Target, an SCP2 domain-containing protein from bacteria (possibly one domain of it): MIAESKKAKPARDRNKPDVSGPQAARTCEELLRSMPYGFNPGAAGGLEAVYQFEVTGSESFTAHLQIAGGICTYHSGPAAKPDVIVKTPADVWLAVSKGEIDGQQAFMTGKYKVDGDISLLLRLKSIFSG

Starting binder, a 76-residue minibinder: SDEFSEAKMLISYLEKNLDPKAAEELKEVLELVKAGRDREEVFRRYREVYDKYGRNPKIRSDLEFFREWLDRYFRQ

The two are predicted to dock like this:
């Protein structure tokens, strides 16, 4: 059976991904904590990677997302071995994630910075296509 | 953003942080795309770049993303 990818997804089930994505988040921390629920293991294609976020400005914290075995998990604090580090003001990352500003242009003009494997950053949109 | 934004971002990062010569040669591939050259010519030049620089795992990861981007570009 070819999947009915257009089917409405159940709301409010705590064991299901939150497919509202970044539009539901009020803060960068809420956004990052919600990302595992939007994770698409098919699009990840067996990827194993650690994404670290170093958030500054109106919020100040470090967190990381670990992808392994088709599962994405959120962790407070720095990772031992991140594959890519996103260094961003909270409001910039929220705006990029909500589509309010263009993420590629924000990168090119220095509104946020990336260290490590940038191809992992570029794949974020497809992997978390909530 | 324009349709080349992801490719430009990848090349800019590669130039500044990994290997400016690899970035220059990958930019030549992008310029062939922008010039409307056909898929076979673009992928032939891409393969030369991959063979030359793809032994470094960090560069190879970027080149593999660029290959996926080329596949998407020519599919539309």
């Amino acid at each position: 059976m070819i999947a009915e990818s257009k089917k409405a997804k159940p709301a409010r089930d705590r064991n299901k991904p939150d497919v509202s994505g970044p539009q539901a988040a009020r803060t960068c921390e809420e956004l990052l904590r919600s990302m595992p629920y939007g994770f698409n293991p098919g699009a990840a294609g067996g990827l194993e990677a650690v994404y670290q976020f170093e958030v500054t400005g109106s919020e100040s914290f470090t967190a990381h997302l670990q992808i392994a075995g088709g599962i994405c998990t959120y962790h407070s604090g720095p990772a031992a071995k991140p594959d890519v580090i996103v260094k961003t003001p909270a409001d910039v990352w929220l705006a990029v994630s909500k589509g309010e500003i263009d993420g590629q242009q924000a990168f090119m003009t220095g509104k946020y910075k990336v260290d490590g494997d940038i191809s992992l950053l570029l794949r974020l949109k497809s992997i978390f296509s909530g | 953003s324009d349709e080349f934004s992801e490719a430009k971002m990848l090349i800019s990062y590669l130039e500044k942080n990994l290997d400016p010569k690899a970035a220059e040669e990958l930019k030549e591939v992008l310029e062939l795309v922008k010039a409307g050259r056909d898929r076979e010519e673009v992928f032939r030049r891409y393969r030369e770049v991959y063979d030359k620089y793809g032994r470094n795992p960090k560069i190879r990861s970027d080149l593999e993303f660029f290959r996926e981007w080329l596949d998407r570009y020519f599919r539309q």

Every structure and every outcome below is computed, a prediction of how good the interface looks, with no laboratory measurement behind it.

### Glu6, Tyr13, Asp62 and Glu68

Does the variant carrying p.Glu6Gln, p.Tyr13Gly, p.Asp62Ile and p.Glu68Tyr gain or lose affinity for the target compared with the working design, here the starting binder?

It is predicted to lose affinity. In the working design, Tyr13 on helix 1 packs against the target's Ile118, and its side chain hydrogen-bonds to the backbone of the target's Gly116. On helix 4, Glu68 forms a salt bridge with the target's Arg123, while Asp62 sits near the like-charged Asp117 of the target. Glu6 makes only slight contact. The variant has no reliably modelled interface to compare. Losing both the ring at 13 and the negative charge at 68 probably hurts, though the four replacements can't be separated. The working design stays as it was.

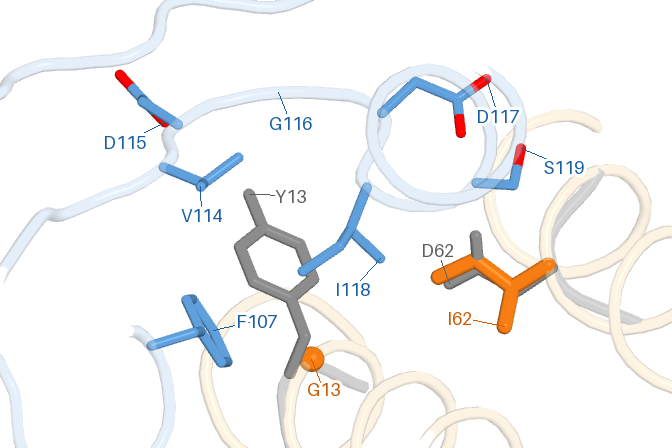
Binder replacements p.Tyr13Gly and p.Asp62Ile, old side chains gray and new ones orange, laid onto the earlier pose beside the target's Val114, Gly116, Asp117 and Ile118 in blue. Here and below, any dashes link polar atoms that lie close in one sampled model; the text goes by what most predictions agree on, which may be fewer bonds.

### Ser12, Tyr13, Leu18 and Phe65

Are p.Ser12Ala, p.Tyr13His, p.Leu18Val and p.Phe65Tyr tolerated together without loss of affinity?

Yes, and affinity is even predicted to improve. The clearest change is at position 13: the histidine packs on the target's Phe107, Val114 and Ile118, where tyrosine reached only Ile118, and its side-chain hydrogen bond moves from the backbone of Gly116 to that of Val114. Ala12 still packs on the target's Met108, and Tyr65 keeps Phe65's contacts with Ser119, Leu122 and Arg123. Residue 18 has no steady contact before or after. The wider contact of His13 may explain the gain, but the replacements arrive together. All four are carried forward.

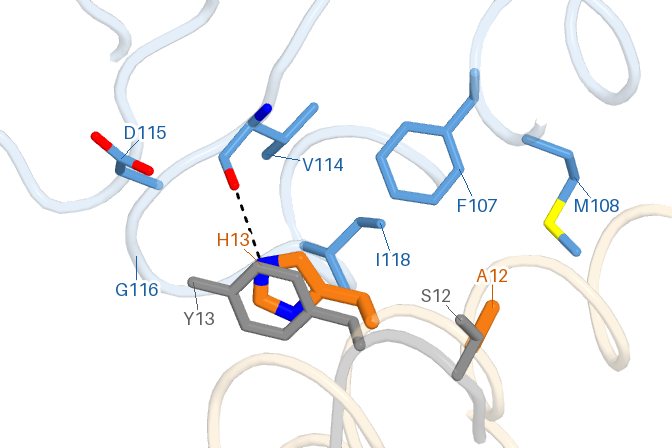
Binder replacements p.Tyr13His and p.Ser12Ala near the target's Phe107, Met108, Val114 and Ile118.

### Glu6, Met9, His13 and Tyr65

Would you expect p.Glu6Met, p.Met9Asp, p.His13Val and p.Tyr65Trp to destabilise the binder–target complex?

Yes, the complex is likely destabilised, and by a large margin. Met9, on helix 1, packs against the target's Gln104, Phe107 and Leu122; His13 and Tyr65 hold the contacts just described, and Glu6 merely grazes Leu122. None of this can be traced in the variant, whose binding arrangement is too uncertain to read. A likely contributor is the aspartate at 9, which sets a negative charge against a largely greasy patch. How the blame divides remains open. The working design is unchanged.

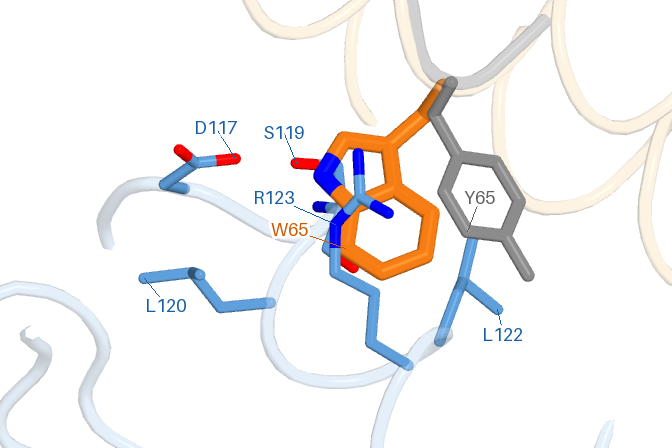
Binder replacement p.Tyr65Trp, laid onto the earlier pose beside the target's Ser119, Leu122 and Arg123.

### Ser5, Glu6, Met9 and Lys16

How would p.Ser5Arg, p.Glu6Asp, p.Met9Leu and p.Lys16Ala change the interaction with the target?

Together they are predicted to weaken it. All four residues lie on helix 1. Ser5 packs on the target's Gln104, Met9 covers Gln104, Phe107 and Leu122, Glu6 touches Leu122 lightly, and Lys16 has no steady contact. The model offers no dependable view of the new side chains. Arginine is far larger than serine, so crowding near Gln104 is one possible cause, but this group alone can't confirm it. None of the four is kept.

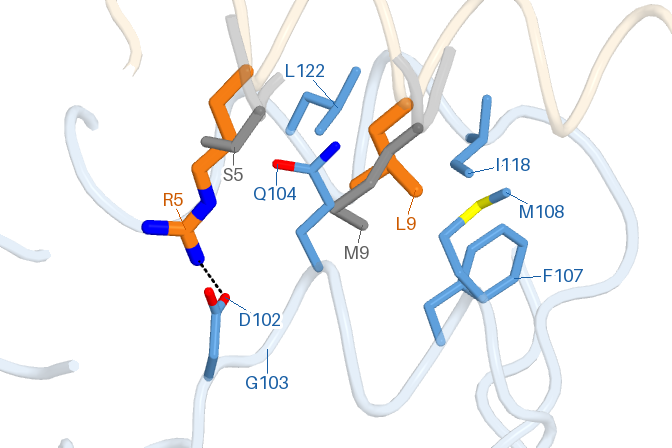
Binder replacements p.Ser5Arg and p.Met9Leu near the target's Gln104, Phe107 and Leu122.

### Ser5, His13, Tyr65 and Glu68

Does the variant with p.Ser5Tyr, p.His13Met, p.Tyr65Phe and p.Glu68Tyr gain or lose affinity compared with the working design?

It loses affinity, and the predicted drop is large. Before the change, Ser5 rests on the target's Gln104, His13 packs on Phe107, Val114 and Ile118 and hydrogen-bonds to the backbone of Val114, Tyr65 packs on Ser119, Leu122 and Arg123, and Glu68 pairs with Arg123. Afterwards no contact can be assigned with confidence. Tyrosine at 68 is uncharged, so it can't replace the salt bridge, which plausibly costs something. The other three may cost as much or more. The working design stands.

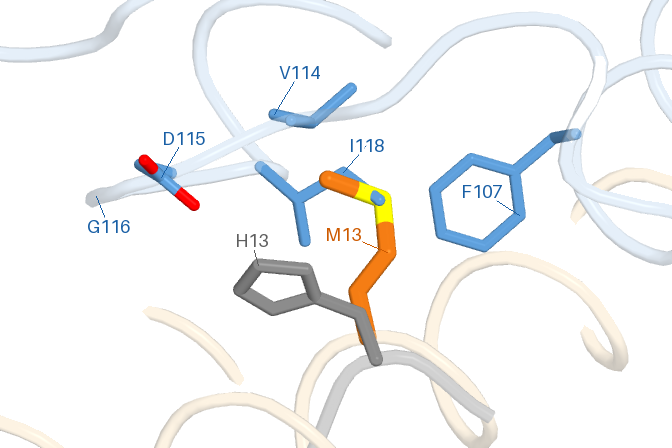
Binder replacement p.His13Met, laid onto the earlier pose beside the target's Phe107, Val114 and Ile118.

### Glu6 alone

Is p.Glu6Asp tolerated without loss of affinity?

Yes, and affinity is predicted to improve greatly. Glu6 sits on helix 1 and only skims the target's Leu122; Asp6 packs on it properly. The two side chains carry the same charge, but aspartate is shorter, so the fit probably depends on length. One improved contact seems a small cause for so large a gain, and the contacts don't account for the rest. This result also suggests that aspartate was not what weakened the earlier variant that paired it with changes at 5, 9 and 16. Asp6 joins the working design.

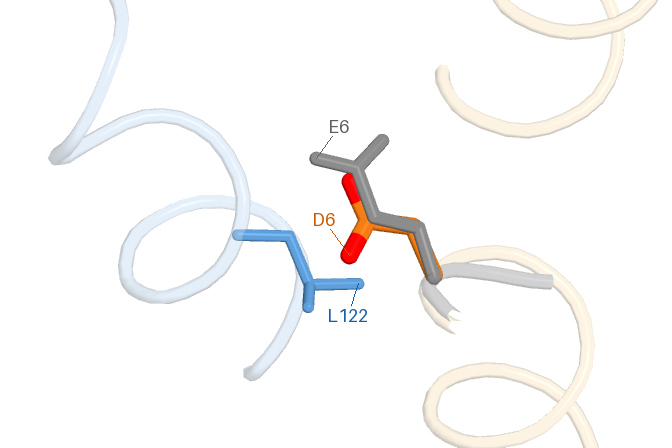
Binder replacement p.Glu6Asp beside the target's Leu122.

### Ser61 to glutamine

Would you expect p.Ser61Gln to destabilise the binder–target complex?

No, the predicted stability stays about the same. Ser61, on helix 4, hydrogen-bonds to the target's Asp117 and Ser119. Gln61 gives up those bonds and packs on Asp117 instead. Glutamine is longer but still polar, which may be enough at this spot. With no gain to justify it, the replacement is not kept.

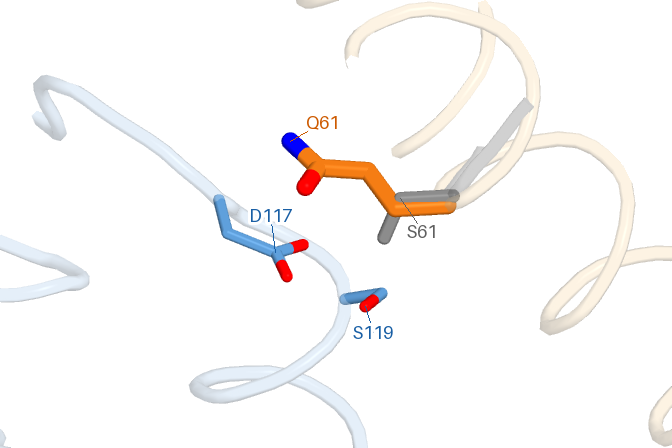
Binder replacement p.Ser61Gln near the target's Asp117 and Ser119.

### Ser1 to histidine

How would p.Ser1His change the interaction with the target?

It is predicted to weaken it. Ser1 lies in the loop ahead of helix 1 and lightly touches the target's Asp102 and Gln104. His1 keeps only the faint contact with Asp102. Histidine's bulk may suit this edge poorly, but so small a change in contact doesn't really explain the loss. Ser1 remains.

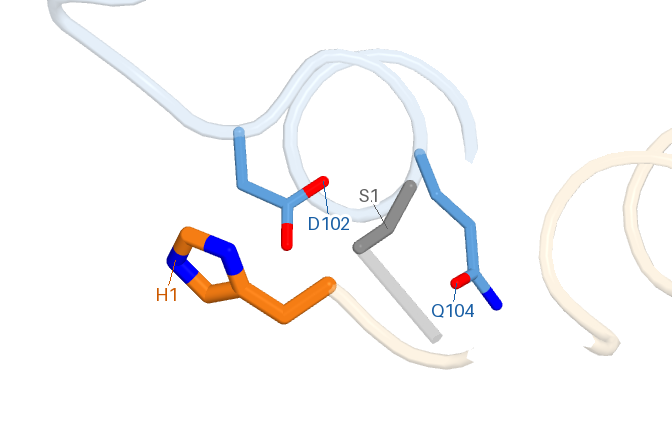
Binder replacement p.Ser1His near the target's Asp102 and Gln104.

### Met9 to lysine

Does the p.Met9Lys variant gain or lose affinity for the target compared with the working design?

It loses affinity, with a large predicted fall. Met9 packs on the target's Gln104, Phe107 and Leu122, two of them greasy. For Lys9 no trustworthy set of contacts emerges. Since this is the only change, the loss belongs to it. Lysine is long, like methionine, but it carries a positive charge, which probably sits badly against Phe107 and Leu122. Met9 stays.

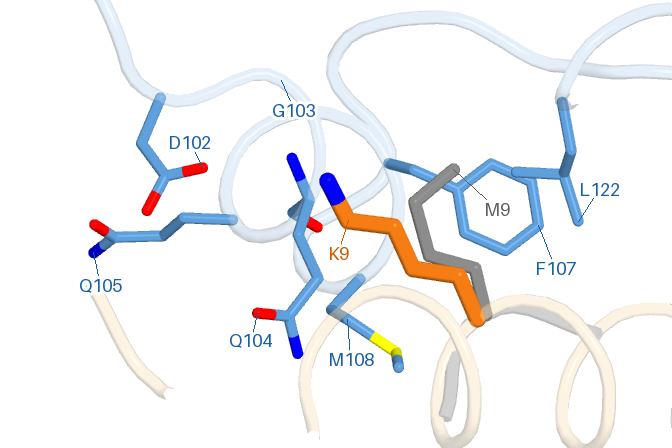
Binder replacement p.Met9Lys, laid onto the earlier pose beside the target's Gln104, Phe107 and Leu122.

### Met9 to phenylalanine

Is p.Met9Phe tolerated without loss of affinity?

No, affinity is predicted to be lost, and heavily. The starting point is the same Met9 packing against the target's Gln104, Phe107 and Leu122, and again the variant's own contacts can't be read with confidence. Phenylalanine is as greasy as the site seems to ask, so greasiness alone is not sufficient. Its broad, rigid ring may fit less well than methionine's slim, flexible chain. The working design keeps Met9.

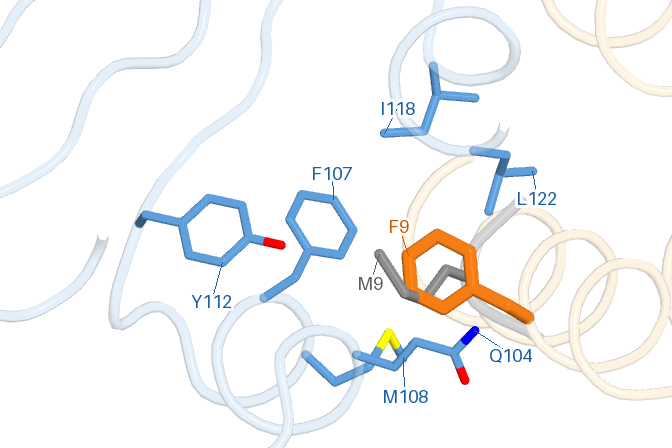
Binder replacement p.Met9Phe near the target's Gln104, Phe107, Met108 and Leu122.

### Leu10, Ala12, Asp62 and Glu68

Would you expect p.Leu10Phe, p.Ala12His, p.Asp62Gly and p.Glu68Asp to destabilise the complex?

Yes, the complex is likely destabilised, and strongly. On helix 1, Leu10 packs on the target's Ser119 and Leu122, and Ala12 on Met108. On helix 4, Asp62 faces the like-charged Asp117, and Glu68 bridges to Arg123. The variant yields no settled interface. Phenylalanine and histidine are both bulkier than the residues they replace, so crowding along helix 1 is a reasonable suspicion. The shorter acid at 68 could matter too; nothing here separates them. No replacement is adopted.

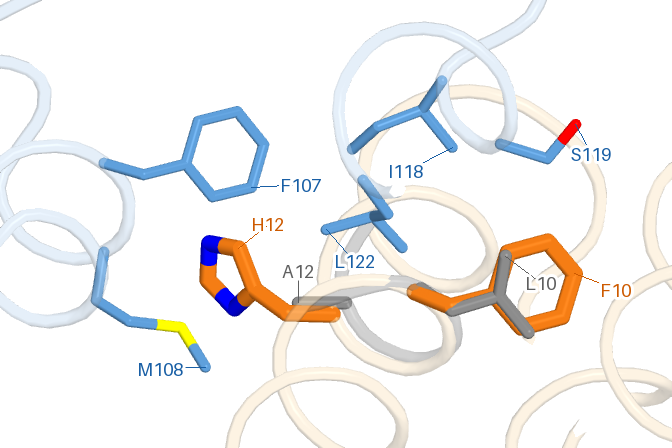
Binder replacements p.Leu10Phe and p.Ala12His near the target's Met108, Ser119 and Leu122.

### Ser5, Met9, His13 and Tyr65

How would p.Ser5Leu, p.Met9Leu, p.His13Met and p.Tyr65Met change the interaction with the target?

They would weaken it greatly, according to the prediction. Ser5 contacts the target's Gln104; Met9 spans Gln104, Phe107 and Leu122; His13 combines packing with its hydrogen bond to the backbone of Val114; Tyr65 lies on Ser119, Leu122 and Arg123. In the variant, none of these contacts can be confirmed. All four new side chains are greasy, and the polar groups at 5, 13 and 65 are gone, which probably counts against the set. No single position can be blamed. The working design carries on unaltered.

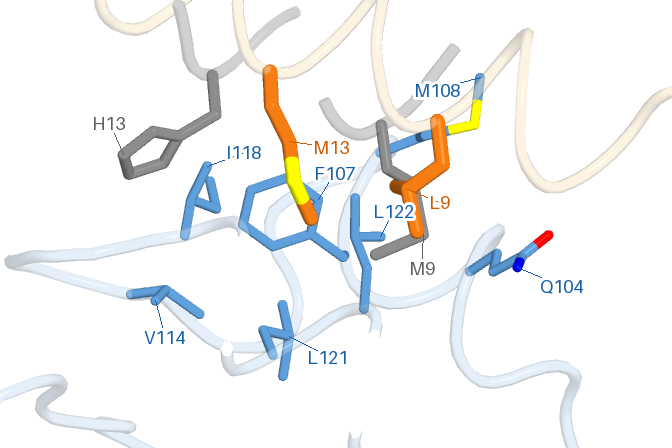
Binder replacements p.His13Met and p.Met9Leu near the target's Phe107, Val114, Ile118 and Leu122.

### Ser61 to asparagine

Does the p.Ser61Asn variant gain or lose affinity compared with the working design?

Neither; predicted affinity is conserved. Ser61 hydrogen-bonds to the target's Asp117 and Ser119, whereas Asn61 keeps only the bond to Asp117. Like glutamine at this position, asparagine is polar and uncharged, and the prediction hardly responds to the lost bond. The site on helix 4 appears forgiving of modest polar side chains. Serine is retained.

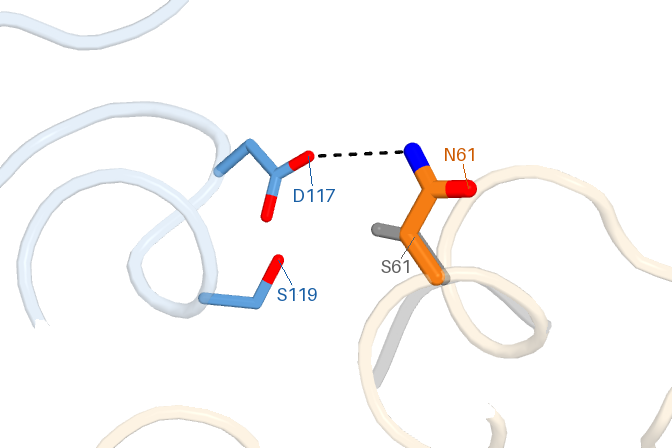
Binder replacement p.Ser61Asn near the target's Asp117 and Ser119.

### Asp6, Leu10, Ala12 and Glu68

Are p.Asp6Glu, p.Leu10Glu, p.Ala12Trp and p.Glu68Leu tolerated without loss of affinity?

No, a large loss is predicted. The working design has Asp6 packed on the target's Leu122, Leu10 on Ser119 and Leu122, Ala12 on Met108, and Glu68 paired with Arg123. The variant's interface can't be resolved. Glu10 places a charge where a greasy side chain meets Leu122, a probable source of trouble. The very large tryptophan and the missing charge at 68 are also candidates. All four positions stay as they were.

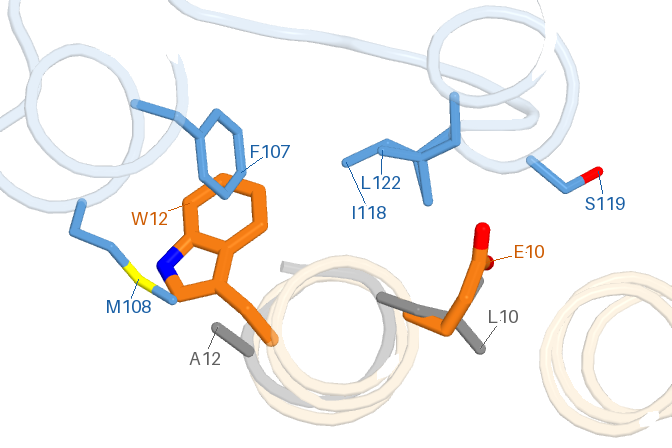
Binder replacements p.Ala12Trp and p.Leu10Glu, laid onto the earlier pose beside the target's Met108, Ser119 and Leu122.

### Ala12, His13, Ser61 and Glu68

Would you expect p.Ala12Met, p.His13Phe, p.Ser61Leu and p.Glu68Ile to destabilise the complex?

Yes, it is likely destabilised by a wide margin. Ala12 packs on the target's Met108, His13 on Phe107, Val114 and Ile118 with a hydrogen bond to the backbone of Val114, Ser61 bonds to Asp117 and Ser119, and Glu68 to Arg123. After the change, no contact is predicted reliably. Three polar or charged side chains become greasy, so hydrogen bonds and a salt bridge have probably gone. Their separate shares are unknown. The working design is kept.

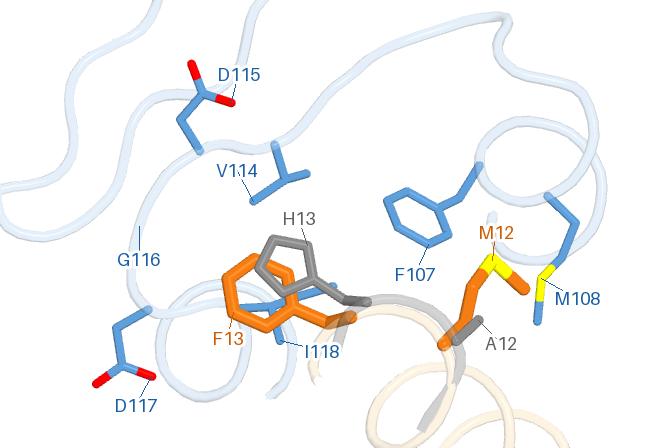
Binder replacements p.His13Phe and p.Ala12Met, laid onto the earlier pose beside the target's Phe107, Met108, Val114 and Ile118.

### Ser1, Asp6, Leu10 and Glu68

How would p.Ser1Ala, p.Asp6Glu, p.Leu10Ala and p.Glu68Ser change the interaction with the target?

They are predicted to weaken it severely. Ser1 has only light contact with the target's Asp102 and Gln104, but Asp6 packs on Leu122, Leu10 on Ser119 and Leu122, and Glu68 bridges to Arg123. The new arrangement is too uncertain to describe. Alanine offers much less greasy surface than leucine, and serine has no charge for Arg123, so either could contribute. The working design remains in place.

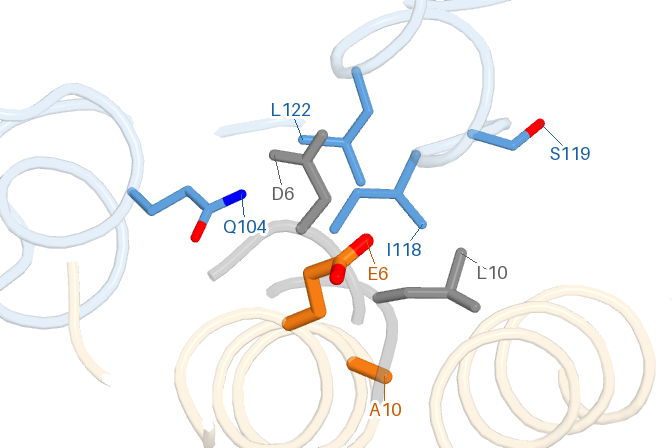
Binder replacements p.Leu10Ala and p.Asp6Glu near the target's Gln104, Ser119 and Leu122.

### His13 to tyrosine

Does the p.His13Tyr variant, which restores the starting residue at this position, gain or lose affinity compared with the working design?

It is predicted to lose affinity. Tyr13 packs on the same target residues as His13: Phe107, Val114 and Ile118. What differs is the side chain's hydrogen bond, which goes to the backbone of Gly116 rather than Val114. Histidine's smaller ring may suit the site better, but the contacts are so alike that they don't settle the matter. As a single change, it does show that histidine is preferred here. His13 stays.

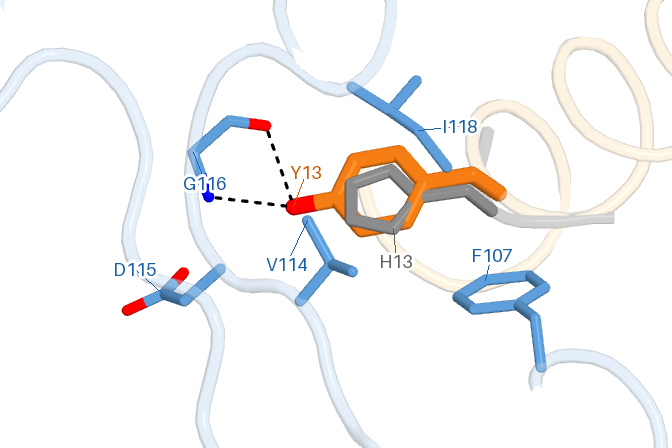
Binder replacement p.His13Tyr near the target's Phe107, Val114, Gly116 and Ile118.

### Ser5 to glycine

Is p.Ser5Gly tolerated without loss of affinity?

Yes, and affinity is predicted to improve greatly. At the start of helix 1, Ser5 packs on the target's Gln104, while Gly5 scarcely meets it. The gains appear at its neighbours: the backbone of Asp2 hydrogen-bonds to Gln104, the side chain of Asp6 does so too, and Met9 adds packing on Met108. Glycine has no side chain beyond a hydrogen, so it may let the surrounding residues come closer. Gly5 is carried forward.

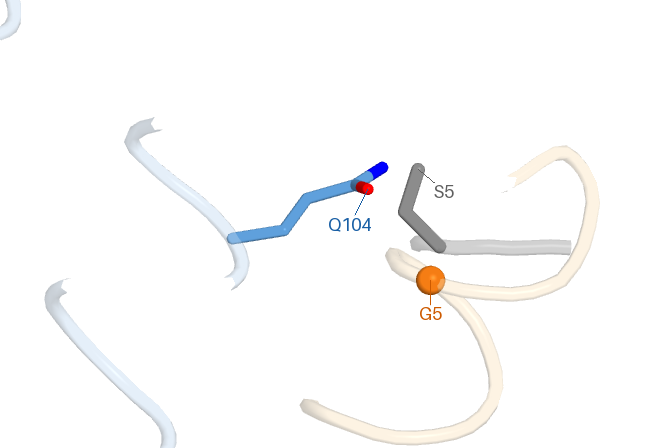
Binder replacement p.Ser5Gly beside the target's Gln104.

### The best design

The last working design is the best overall, and is predicted to be far better than the starting binder. It carries p.Ser5Gly, p.Glu6Asp, p.Ser12Ala, p.Tyr13His, p.Leu18Val and p.Phe65Tyr.

Final binder: SDEFGDAKMLIAHLEKNVDPKAAEELKEVLELVKAGRDREEVFRRYREVYDKYGRNPKIRSDLEYFREWLDRYFRQ

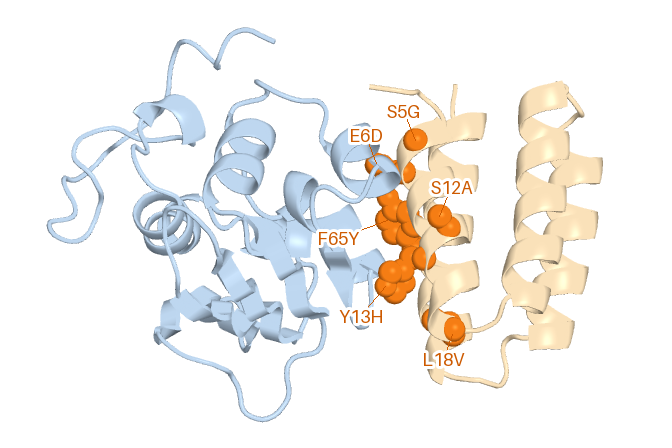
The whole final complex, with the target pale blue, the binder pale orange and the side chains that differ from the start shown as orange spheres.

### What this target wants from a binder

The predictions favor a helix 1 that is small at its start, acidic just after, and greasy along the face that follows. Position 5 favors glycine, which leaves room around the target's Gln104; arginine, tyrosine and leucine appear only in losing groups. Position 6 favors aspartate, which in the final model packs on Leu122, hydrogen-bonds to Gln104 and forms a salt bridge with Lys125.

Position 9 is the firmest lesson. It wants methionine against Gln104, Phe107, Met108 and Leu122, since lysine and phenylalanine each fail badly alone. Position 13 wants histidine, which packs and hydrogen-bonds at once; tyrosine is the nearest alternative, but predicted weaker.

Other preferences are less certain, because the changes came in groups. Leucine at 10 and a small alanine at 12 look sensible against Leu122 and Met108. On helix 4, tyrosine at 65 and glutamate at 68 suit the area around Arg123, and every group that replaces Glu68 loses. Position 61 accepts serine, asparagine or glutamine about equally. Asp62 lies close to the target's like-charged Asp117, yet whether changing it would help is untested on its own.

What the predictions advise against is charge at position 9, bulk at position 1, and, more tentatively, large side chains at 5 and 12 or the loss of negative charge at 68.